Interviewer: The starting design is a nanobody against a HEPN domain-containing protein from Sulfolobales.

The target: MSFLKDRAEEFLDNARYDLSKGYYNLTLFNVEQFIQLYAKYILYLKSGDYPKTHNILDLLKNVQLLYGDRCDIKDFINKNRDFLYVIYFSYTQGRYFGTQFSKEDAERSINVAELFRDIGRCLIT

The nanobody: QLQLVESGGGLVQAGGSMRLSCAASRNTRFPLIGWHRQAPGKQRELVAKILHDITFYADSVKGRFTISRDNTKNTVYLQMNSLKVEDTAVYYCAAVSPGTLSLYWGQGTQVTVSS

Folding the sequences together gives this model.
Amino acid sequence: MSFLKDRAEEFLDNARYDLSKGYYNLTLFNVEQFIQLYAKYILYLKSGDYPKTHNILDLLKNVQLLYGDRCDIKDFINKNRDFLYVIYFSYTQGRYFGTQFSKEDAERSINVAELFRDIGRCLIT
Amino acid sequence: QLQLVESGGGLVQAGGSMRLSCAASRNTRFPLIGWHRQAPGKQRELVAKILHDITFYADSVKGRFTISRDNTKNTVYLQMNSLKVEDTAVYYCAAVSPGTLSLYWGQGTQVTVSS
Repeated sequence: MSFLKDRAEEFLDNARYDLSKGYYNLTLFNVEQFIQLYAKYILYLKSGDYPKTHNILDLLKNVQLLYGDRCDIKDFINKNRDFLYVIYFSYTQGRYFGTQFSKEDAERSINVAELFRDIGRCLIT
Repeated sequence: QLQLVESGGGLVQAGGSMRLSCAASRNTRFPLIGWHRQAPGKQRELVAKILHDITFYADSVKGRFTISRDNTKNTVYLQMNSLKVEDTAVYYCAAVSPGTLSLYWGQGTQVTVSS
């Protein structure tokens, strides 16, 4: 399942590019895709499968349950819970509710993605 | 078939108050629900939204309108205080399903603010 990791990394790279161009809604969208695929990748590494959901909150809870409260995963989820909902609904907020995310929102989403990536690397080591 | 039903609209004098309700026809909790409005000859605009516990308000209504939800009734409310003639519009409830991210609209309820 290395394609999950490779595709996730591409989404994070795209998010960084979008931030640099001022495309803040696209930044959050690509961060959502990164978190979804990277969570599926690390779940697959532990159990040989992953849930078929696209909900990143559900995926992150499954990561915590499967790997335990290691590498700050529990604190990450608790501290970022509301903003993870913002990320998960970012496409629909932009598309259907006309939301224009700020530079600060986009920067925060990149920081959340980077932190999750670091946590994931810790969990699988 | 999921339906959103708005209620509570009507006629009110400027300076008055009104509460709108949005109820879902199924027992499905929606993390993202919003109120939009459309005045005659204008585009539909977001008035307020609630995502989980996070609220957002359009600048034109901040301090006057409050969005809230009652999870026991699966209902979202828009409390509108200090109403102005400019608030006259059809108000629509919109929700995004948590699993499929599908968008649902209500049929709208008329709010008319007279001077």

How does it sit?

Designer: Every structure and outcome here is computed, with no experimental check. Numbering runs sequentially along each chain, not by an antibody scheme.

The nanobody covers a mostly helical, aromatic surface. Its Pro31, Leu32, Leu51, Val96 and Leu101 surround target Phe89, while its Leu32, Lys49, Val96 and framework residues His36 and Leu46 meet target Phe97. CDR2 also lies against target Asp82 and Tyr85, and CDR3 against target Tyr88 and Tyr96. This design is the current lead.

Interviewer: How would you tag I33Y/V96L/P98I in the binder: better, worse or a tie?

Designer: Far worse, with no reliable binding pose predicted. In the lead, binder Ile33 grazes target Phe97, Val96 nestles among target Phe89, Thr92 and Phe97, and Pro98 makes a backbone hydrogen bond to target Tyr88. Larger side chains may crowd this area, but no single substitution can be blamed.

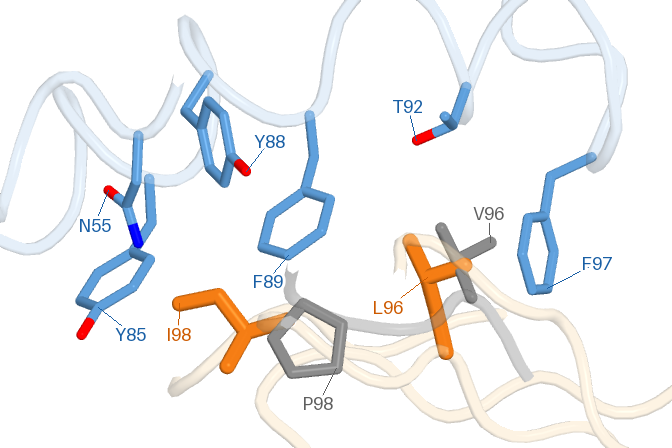
P98I and V96L near target Tyr88, Phe89 and Thr92, with old side chains gray, new ones orange and target residues blue. The close-ups each come from a single predicted structure, whose polar contacts are dashed; the text follows the consensus of the predictions, so the two can differ.

Interviewer: Does L51Y/H52Y/V96L favour binding or disfavour it?

Designer: It strongly disfavours predicted binding. In CDR2, Leu51 normally rests on target Tyr85, Val86 and Phe89, and His52 on target Tyr85. No convincing complex remains, perhaps because two tyrosines and a longer residue at 96 overfill the interface.

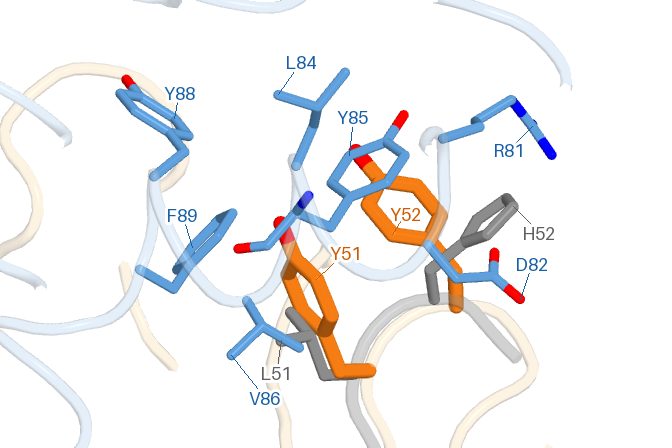
L51Y and H52Y laid onto the lead's pose, near target Tyr85, Val86 and Phe89.

Interviewer: Where does P31L/L103F land relative to the current lead?

Designer: Far below it in the predictions. Binder Pro31 touches target Phe89, and binder Leu103 touches target Tyr96. Both replacements are hydrophobic but bigger, and the pose becomes uncertain, suggesting that shape matters as well as chemistry.

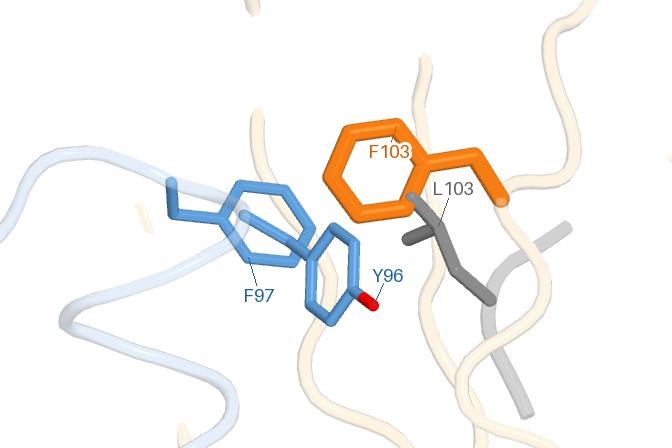
L103F beside target Tyr96 and Phe97.

Interviewer: Is I33W/G34S expected to give the target a stronger partner?

Designer: No, a much weaker one is predicted, without a dependable pose. These CDR1 positions only brush target Phe97, so lost contacts explain little. The added bulk might disturb the nanobody's own packing.

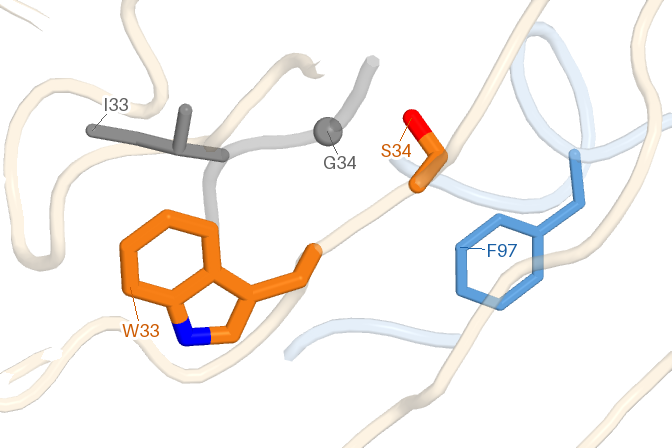
I33W and G34S with target Phe97.

Interviewer: Hypothetically, would P31Y/I33A/A94S make this binder worse or better?

Designer: Much worse, as modelled, and its placement is unclear. It replaces the compact proline against target Phe89 with a large ring, and alters binder Ile33 and Ala94 at the fringe of target Phe97. Their effects cannot be separated.

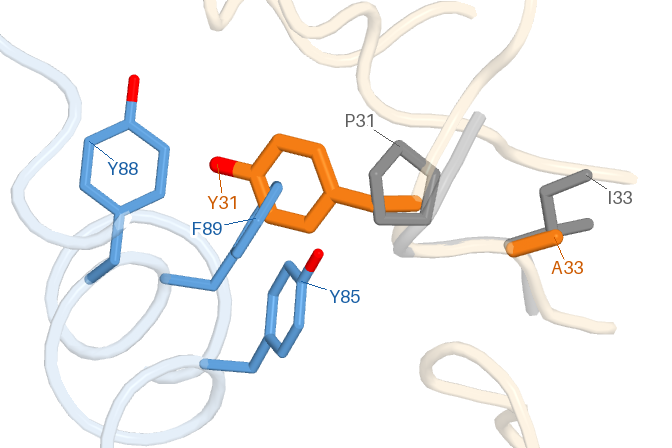
P31Y and I33A laid onto the lead's pose, near target Tyr85, Tyr88 and Phe89.

Interviewer: And P31A alone: better, worse or a tie?

Designer: A predicted tie, so proline stays. Alanine meets target Phe89 as proline does, which suggests that a small nonpolar side chain suffices and the proline ring is dispensable.

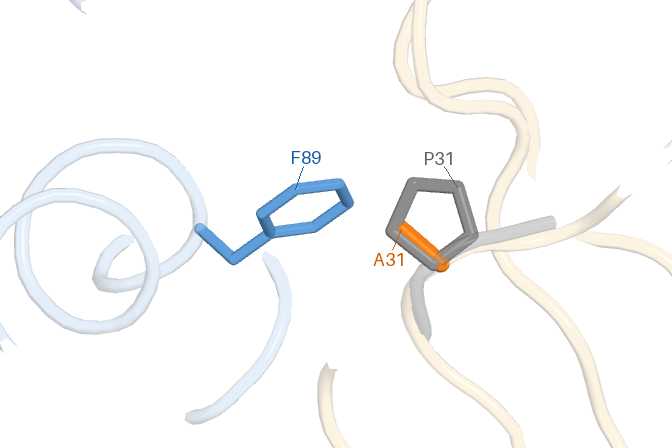
P31A beside target Phe89.

Interviewer: Does L32Y/L51N/H52Y favour binding?

Designer: It heavily disfavours it in the prediction, leaving no trustworthy pose. Binder Leu32 spans target Phe89, Gln93 and Phe97, where tyrosine may not fit. Asparagine at 51 puts a polar amide in place of a hydrophobic contact, and position 52 grows beside target Tyr85. Any of these could contribute.

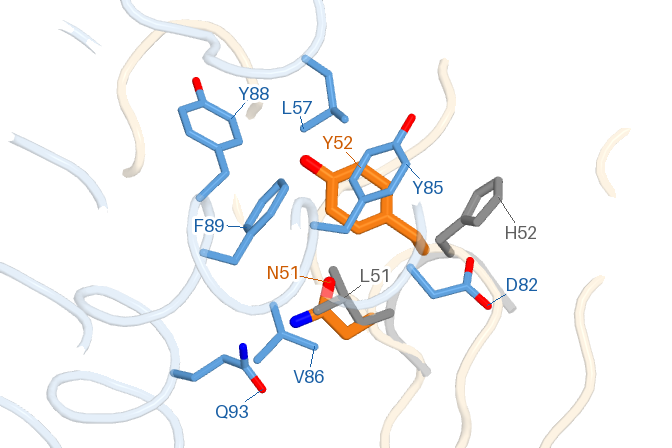
L51N and H52Y laid onto the lead's pose, near target Tyr85, Val86 and Phe89.

Interviewer: Where does G34M/L51Y land?

Designer: Far below the current lead, with no settled pose computed. Binder Gly34, at the edge of target Phe97, gains a long side chain, while the leucine against target Tyr85, Val86 and Phe89 becomes a broad ring. Crowding is plausible at either site.

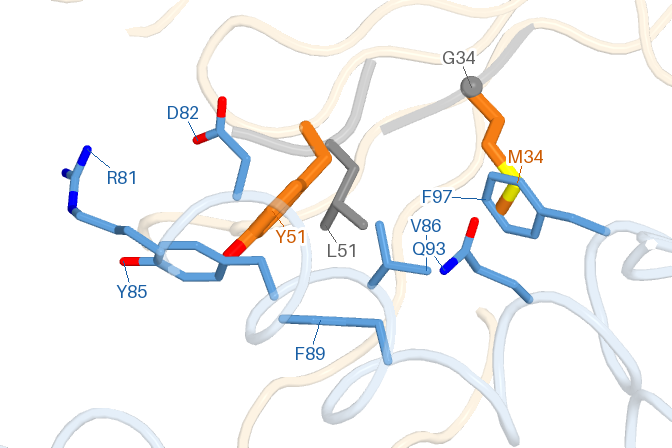
G34M and L51Y laid onto the lead's pose, near target Tyr85, Phe89 and Phe97.

Interviewer: Would A94W/L103S be modelled as a stronger partner?

Designer: No, as a far weaker one, with an uncertain pose. Binder Ala94 scarcely reaches target Phe97, but that need not mean there is room for tryptophan. Serine also gives up the nonpolar surface that binder Leu103 offers target Tyr96.

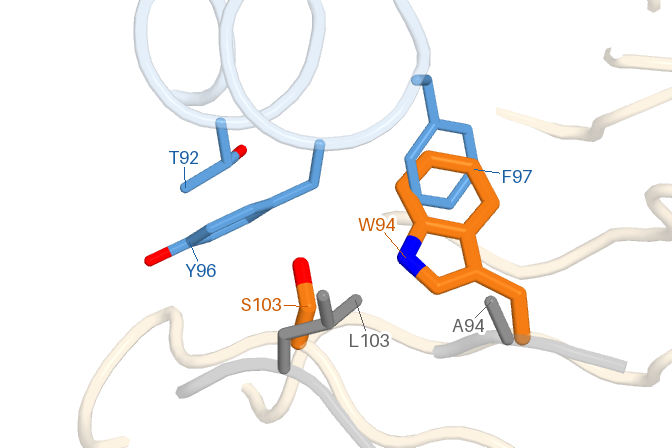
A94W and L103S laid onto the lead's pose, near target Thr92, Tyr96 and Phe97.

Interviewer: Would P31R make the binder worse or better?

Designer: Far worse by prediction, and this single substitution leaves no reliable pose. Proline and alanine both fit against target Phe89, so arginine is probably too long, too polar or both.

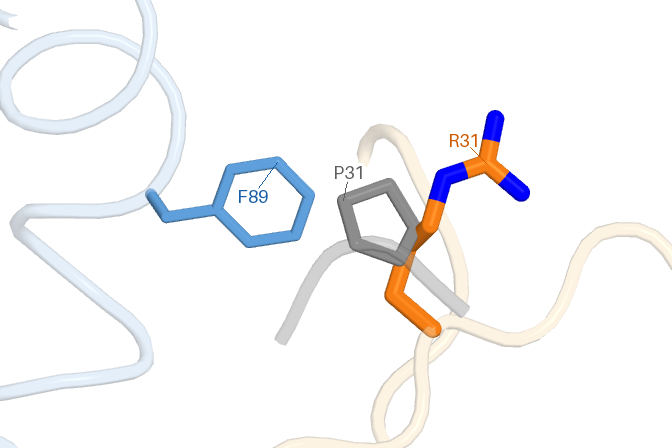
P31R laid onto the lead's pose, beside target Phe89.

Interviewer: Which tag does K49I get?

Designer: Worse, by a wide computed margin. Binder Lys49 hydrogen-bonds to target Gln93 and Thr99 while lying against target Phe97. Isoleucine's side chain cannot make those bonds, and no convincing complex emerges. Lysine's reach and polar tip seem important amid these aromatics.

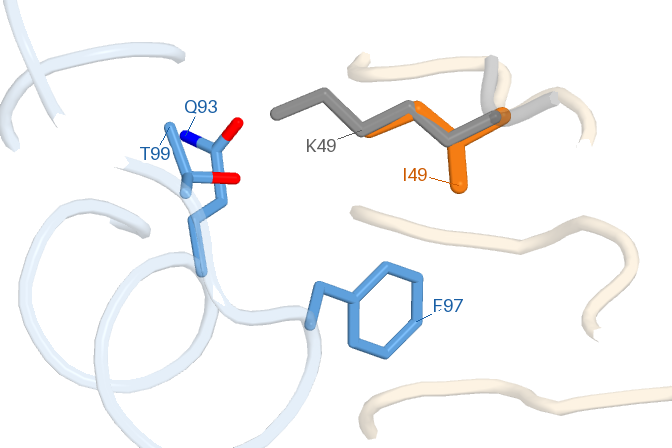
K49I laid onto the lead's pose, near target Gln93, Phe97 and Thr99.

Interviewer: Does I54R/L101M/L103I favour binding or disfavour it?

Designer: Neither, the predictions suggest. Binder Arg54 turns a simple contact with target Asp82 into a salt bridge. Binder Met101 retains the contacts with target Tyr88, Phe89 and Thr92, and Ile103 still meets target Tyr96. The new charge pair brings no net gain in this combination, so the lead stays.

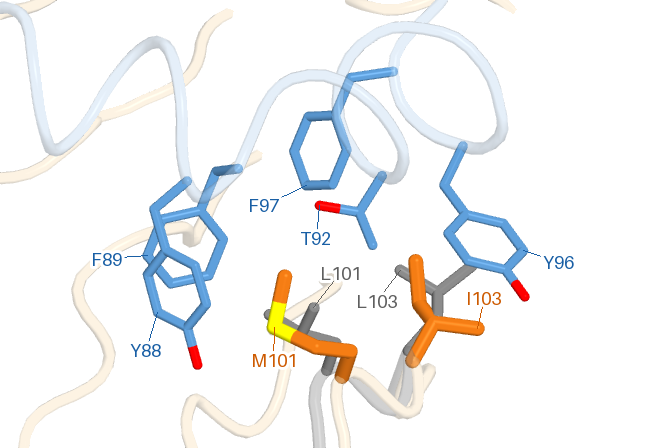
L101M and L103I near target Tyr88, Phe89, Thr92 and Tyr96.

Interviewer: Where does P98L land relative to the current lead?

Designer: Above it in the predictions, making this the current lead. Binder Leu98 keeps the backbone hydrogen bond to target Tyr88 and adds packing against that residue and target Phe89. Elsewhere, binder His52 gains a hydrogen bond to target Asp82. Covering more aromatic surface plausibly explains the gain, though removing proline may also let the loop adjust.

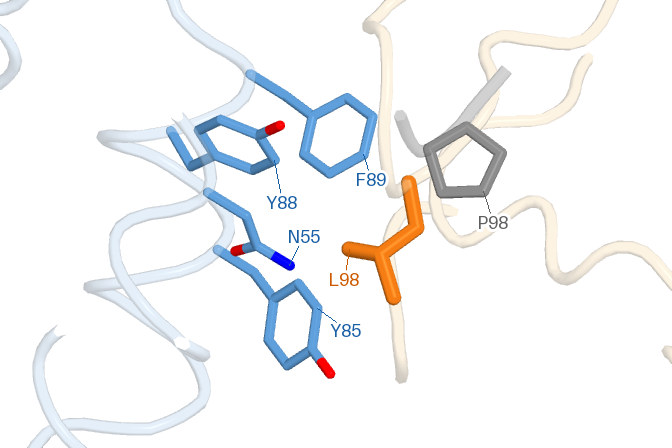
P98L near target Tyr88 and Phe89.

Interviewer: Is I54L/G99D expected to give the target a stronger partner?

Designer: Yes, a stronger one is predicted, and both substitutions join P98L in the lead. Binder position 54 trades its contact with target Asp82 for a glancing one with target Val86. Position 99, which only skimmed target Tyr88, now puts a negative charge near target Asp58. That would ordinarily repel, so the contacts don't explain the improvement.

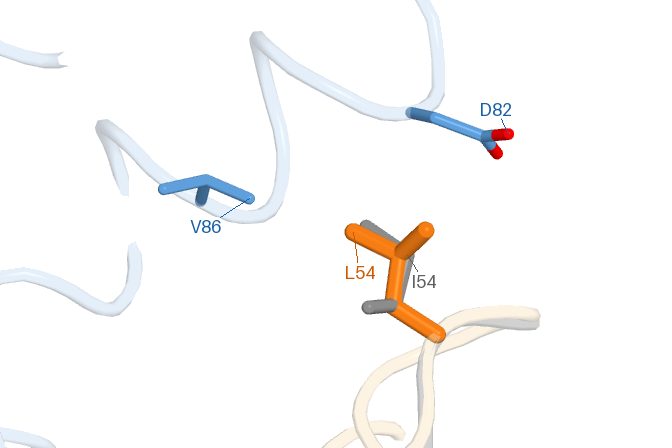
I54L near target Asp82 and Val86.

Interviewer: Would H52V make that binder worse or better?

Designer: Neither, as modelled, so histidine stays. In the current lead it lies against target Asp82 and Tyr85, whereas valine keeps only the tyrosine contact. Reaching the aspartate from here appears optional.

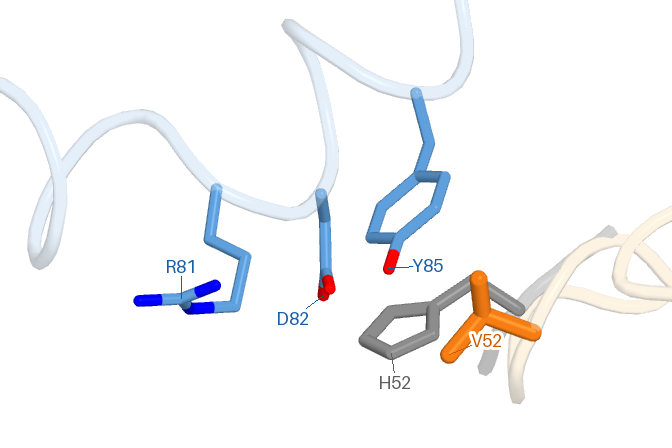
H52V near target Arg81, Asp82 and Tyr85.

Interviewer: Better, worse or a tie for P31F/V96L/S97D?

Designer: Far worse, with no dependable pose predicted. In the lead, binder Pro31 meets target Tyr85 and Phe89, Val96 meets target Phe89 and Thr92, and Ser97 just grazes target Phe89. Two larger residues and a charge may be too much around that one ring.

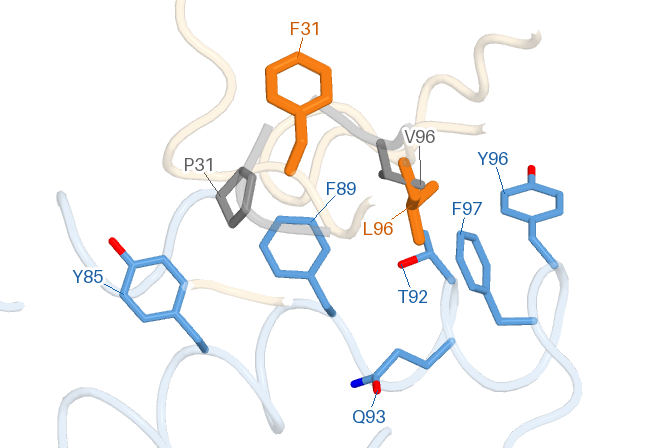
P31F and V96L laid onto the lead's pose, near target Tyr85, Phe89 and Thr92.

Interviewer: Does L98P/L101K/L103D favour binding or disfavour it?

Designer: It sharply disfavours computed binding, and the pose becomes unreliable. It undoes the helpful leucine at 98 and puts charges where binder Leu101 covers target Tyr88, Phe89 and Thr92 and Leu103 covers target Tyr96. That probably strips CDR3 of much of its hydrophobic face.

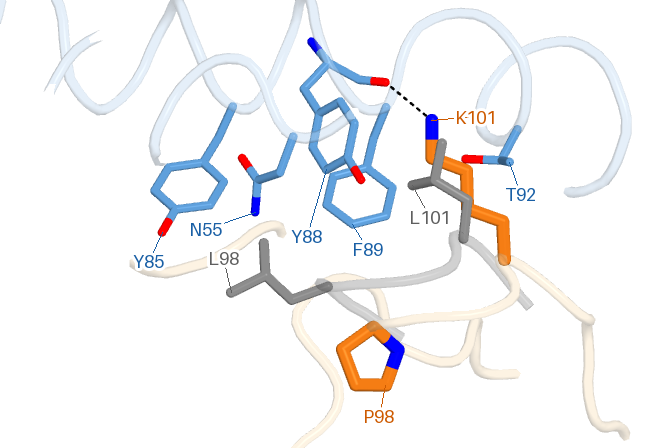
L98P and L101K near target Tyr88, Phe89 and Thr92.

Interviewer: Where does I33W/G34E/A94L land?

Designer: Far below the current lead, with no clear predicted placement. All three original residues make only marginal contact with target Phe97. Enlarging them and adding a charge may disrupt the nanobody's fold or crowd that ring.

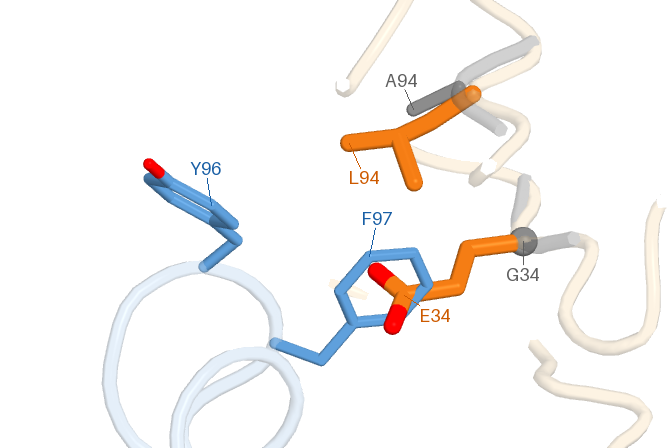
G34E and A94L laid onto the lead's pose, near target Tyr96 and Phe97.

Interviewer: Would I33V/D53N/L103V be modelled as a stronger partner?

Designer: Yes, it is predicted to be stronger and becomes the lead. Binder Asp53 sat close to target Asp82, and neutral asparagine, which only brushes it, plausibly relieves the repulsion. Binder Val33 still grazes target Phe97, Val103 still rests on target Tyr96, and Val96 regains contact with target Phe97. No substitution can take the credit alone.

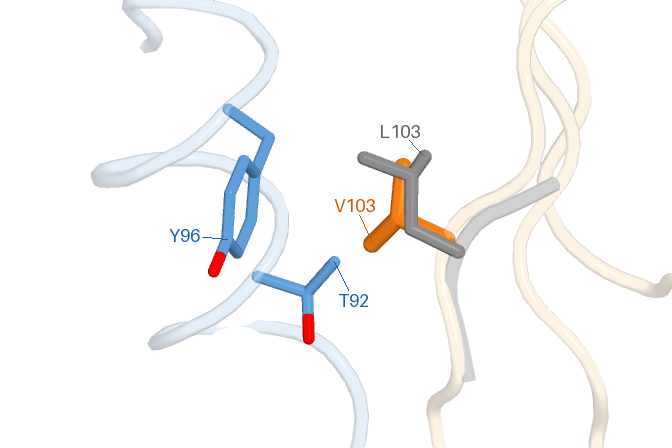
L103V near target Thr92 and Tyr96.

Interviewer: Which design comes out best overall?

Designer: That one, carrying I33V/D53N/I54L/P98L/G99D/L103V. It ranks far above the start, with a confidently predicted interface.

Its sequence: QLQLVESGGGLVQAGGSMRLSCAASRNTRFPLVGWHRQAPGKQRELVAKILHNLTFYADSVKGRFTISRDNTKNTVYLQMNSLKVEDTAVYYCAAVSLDTLSVYWGQGTQVTVSS

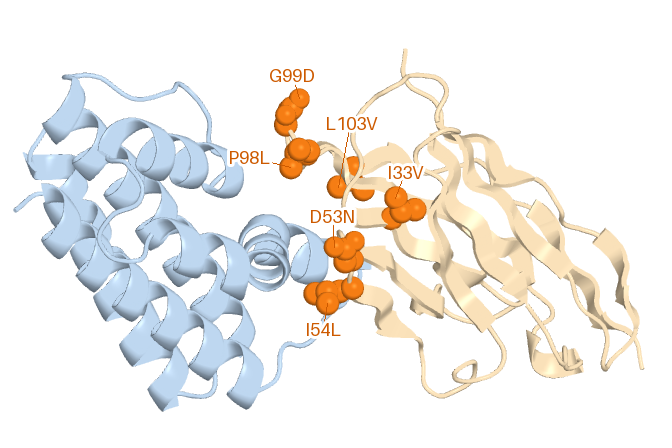
The whole final complex, with the target pale blue, the binder pale orange and side chains that differ from the start as orange spheres.

Interviewer: What does this target want from a binder?

Designer: The predictions favour aliphatic side chains fitted closely around its aromatic rings. Binder Leu32, Leu51, Val96, Leu98 and Leu101 surround target Phe89, with the last two also covering target Tyr88. Target Phe97 is cradled by binder Leu32, His36, Leu46, Ala94 and Val96, along with Lys49, which is worth keeping for its hydrogen bonds to target Gln93 and Thr99.

They also favour a small residue at binder position 31, proline or alanine, and a modest aliphatic one at 103 against target Tyr96. Position 52 accepts histidine or valine. Near target Asp82, the best design has neutral residues at 53 and 54.

The clearest things to avoid are arginine at 31 and isoleucine at 49. Designs with extra bulk at 33, 34, 94 or 96, tyrosine or asparagine at 51, or charges at 101 and 103 also fare badly in the predictions, though those warnings rest on combined substitutions.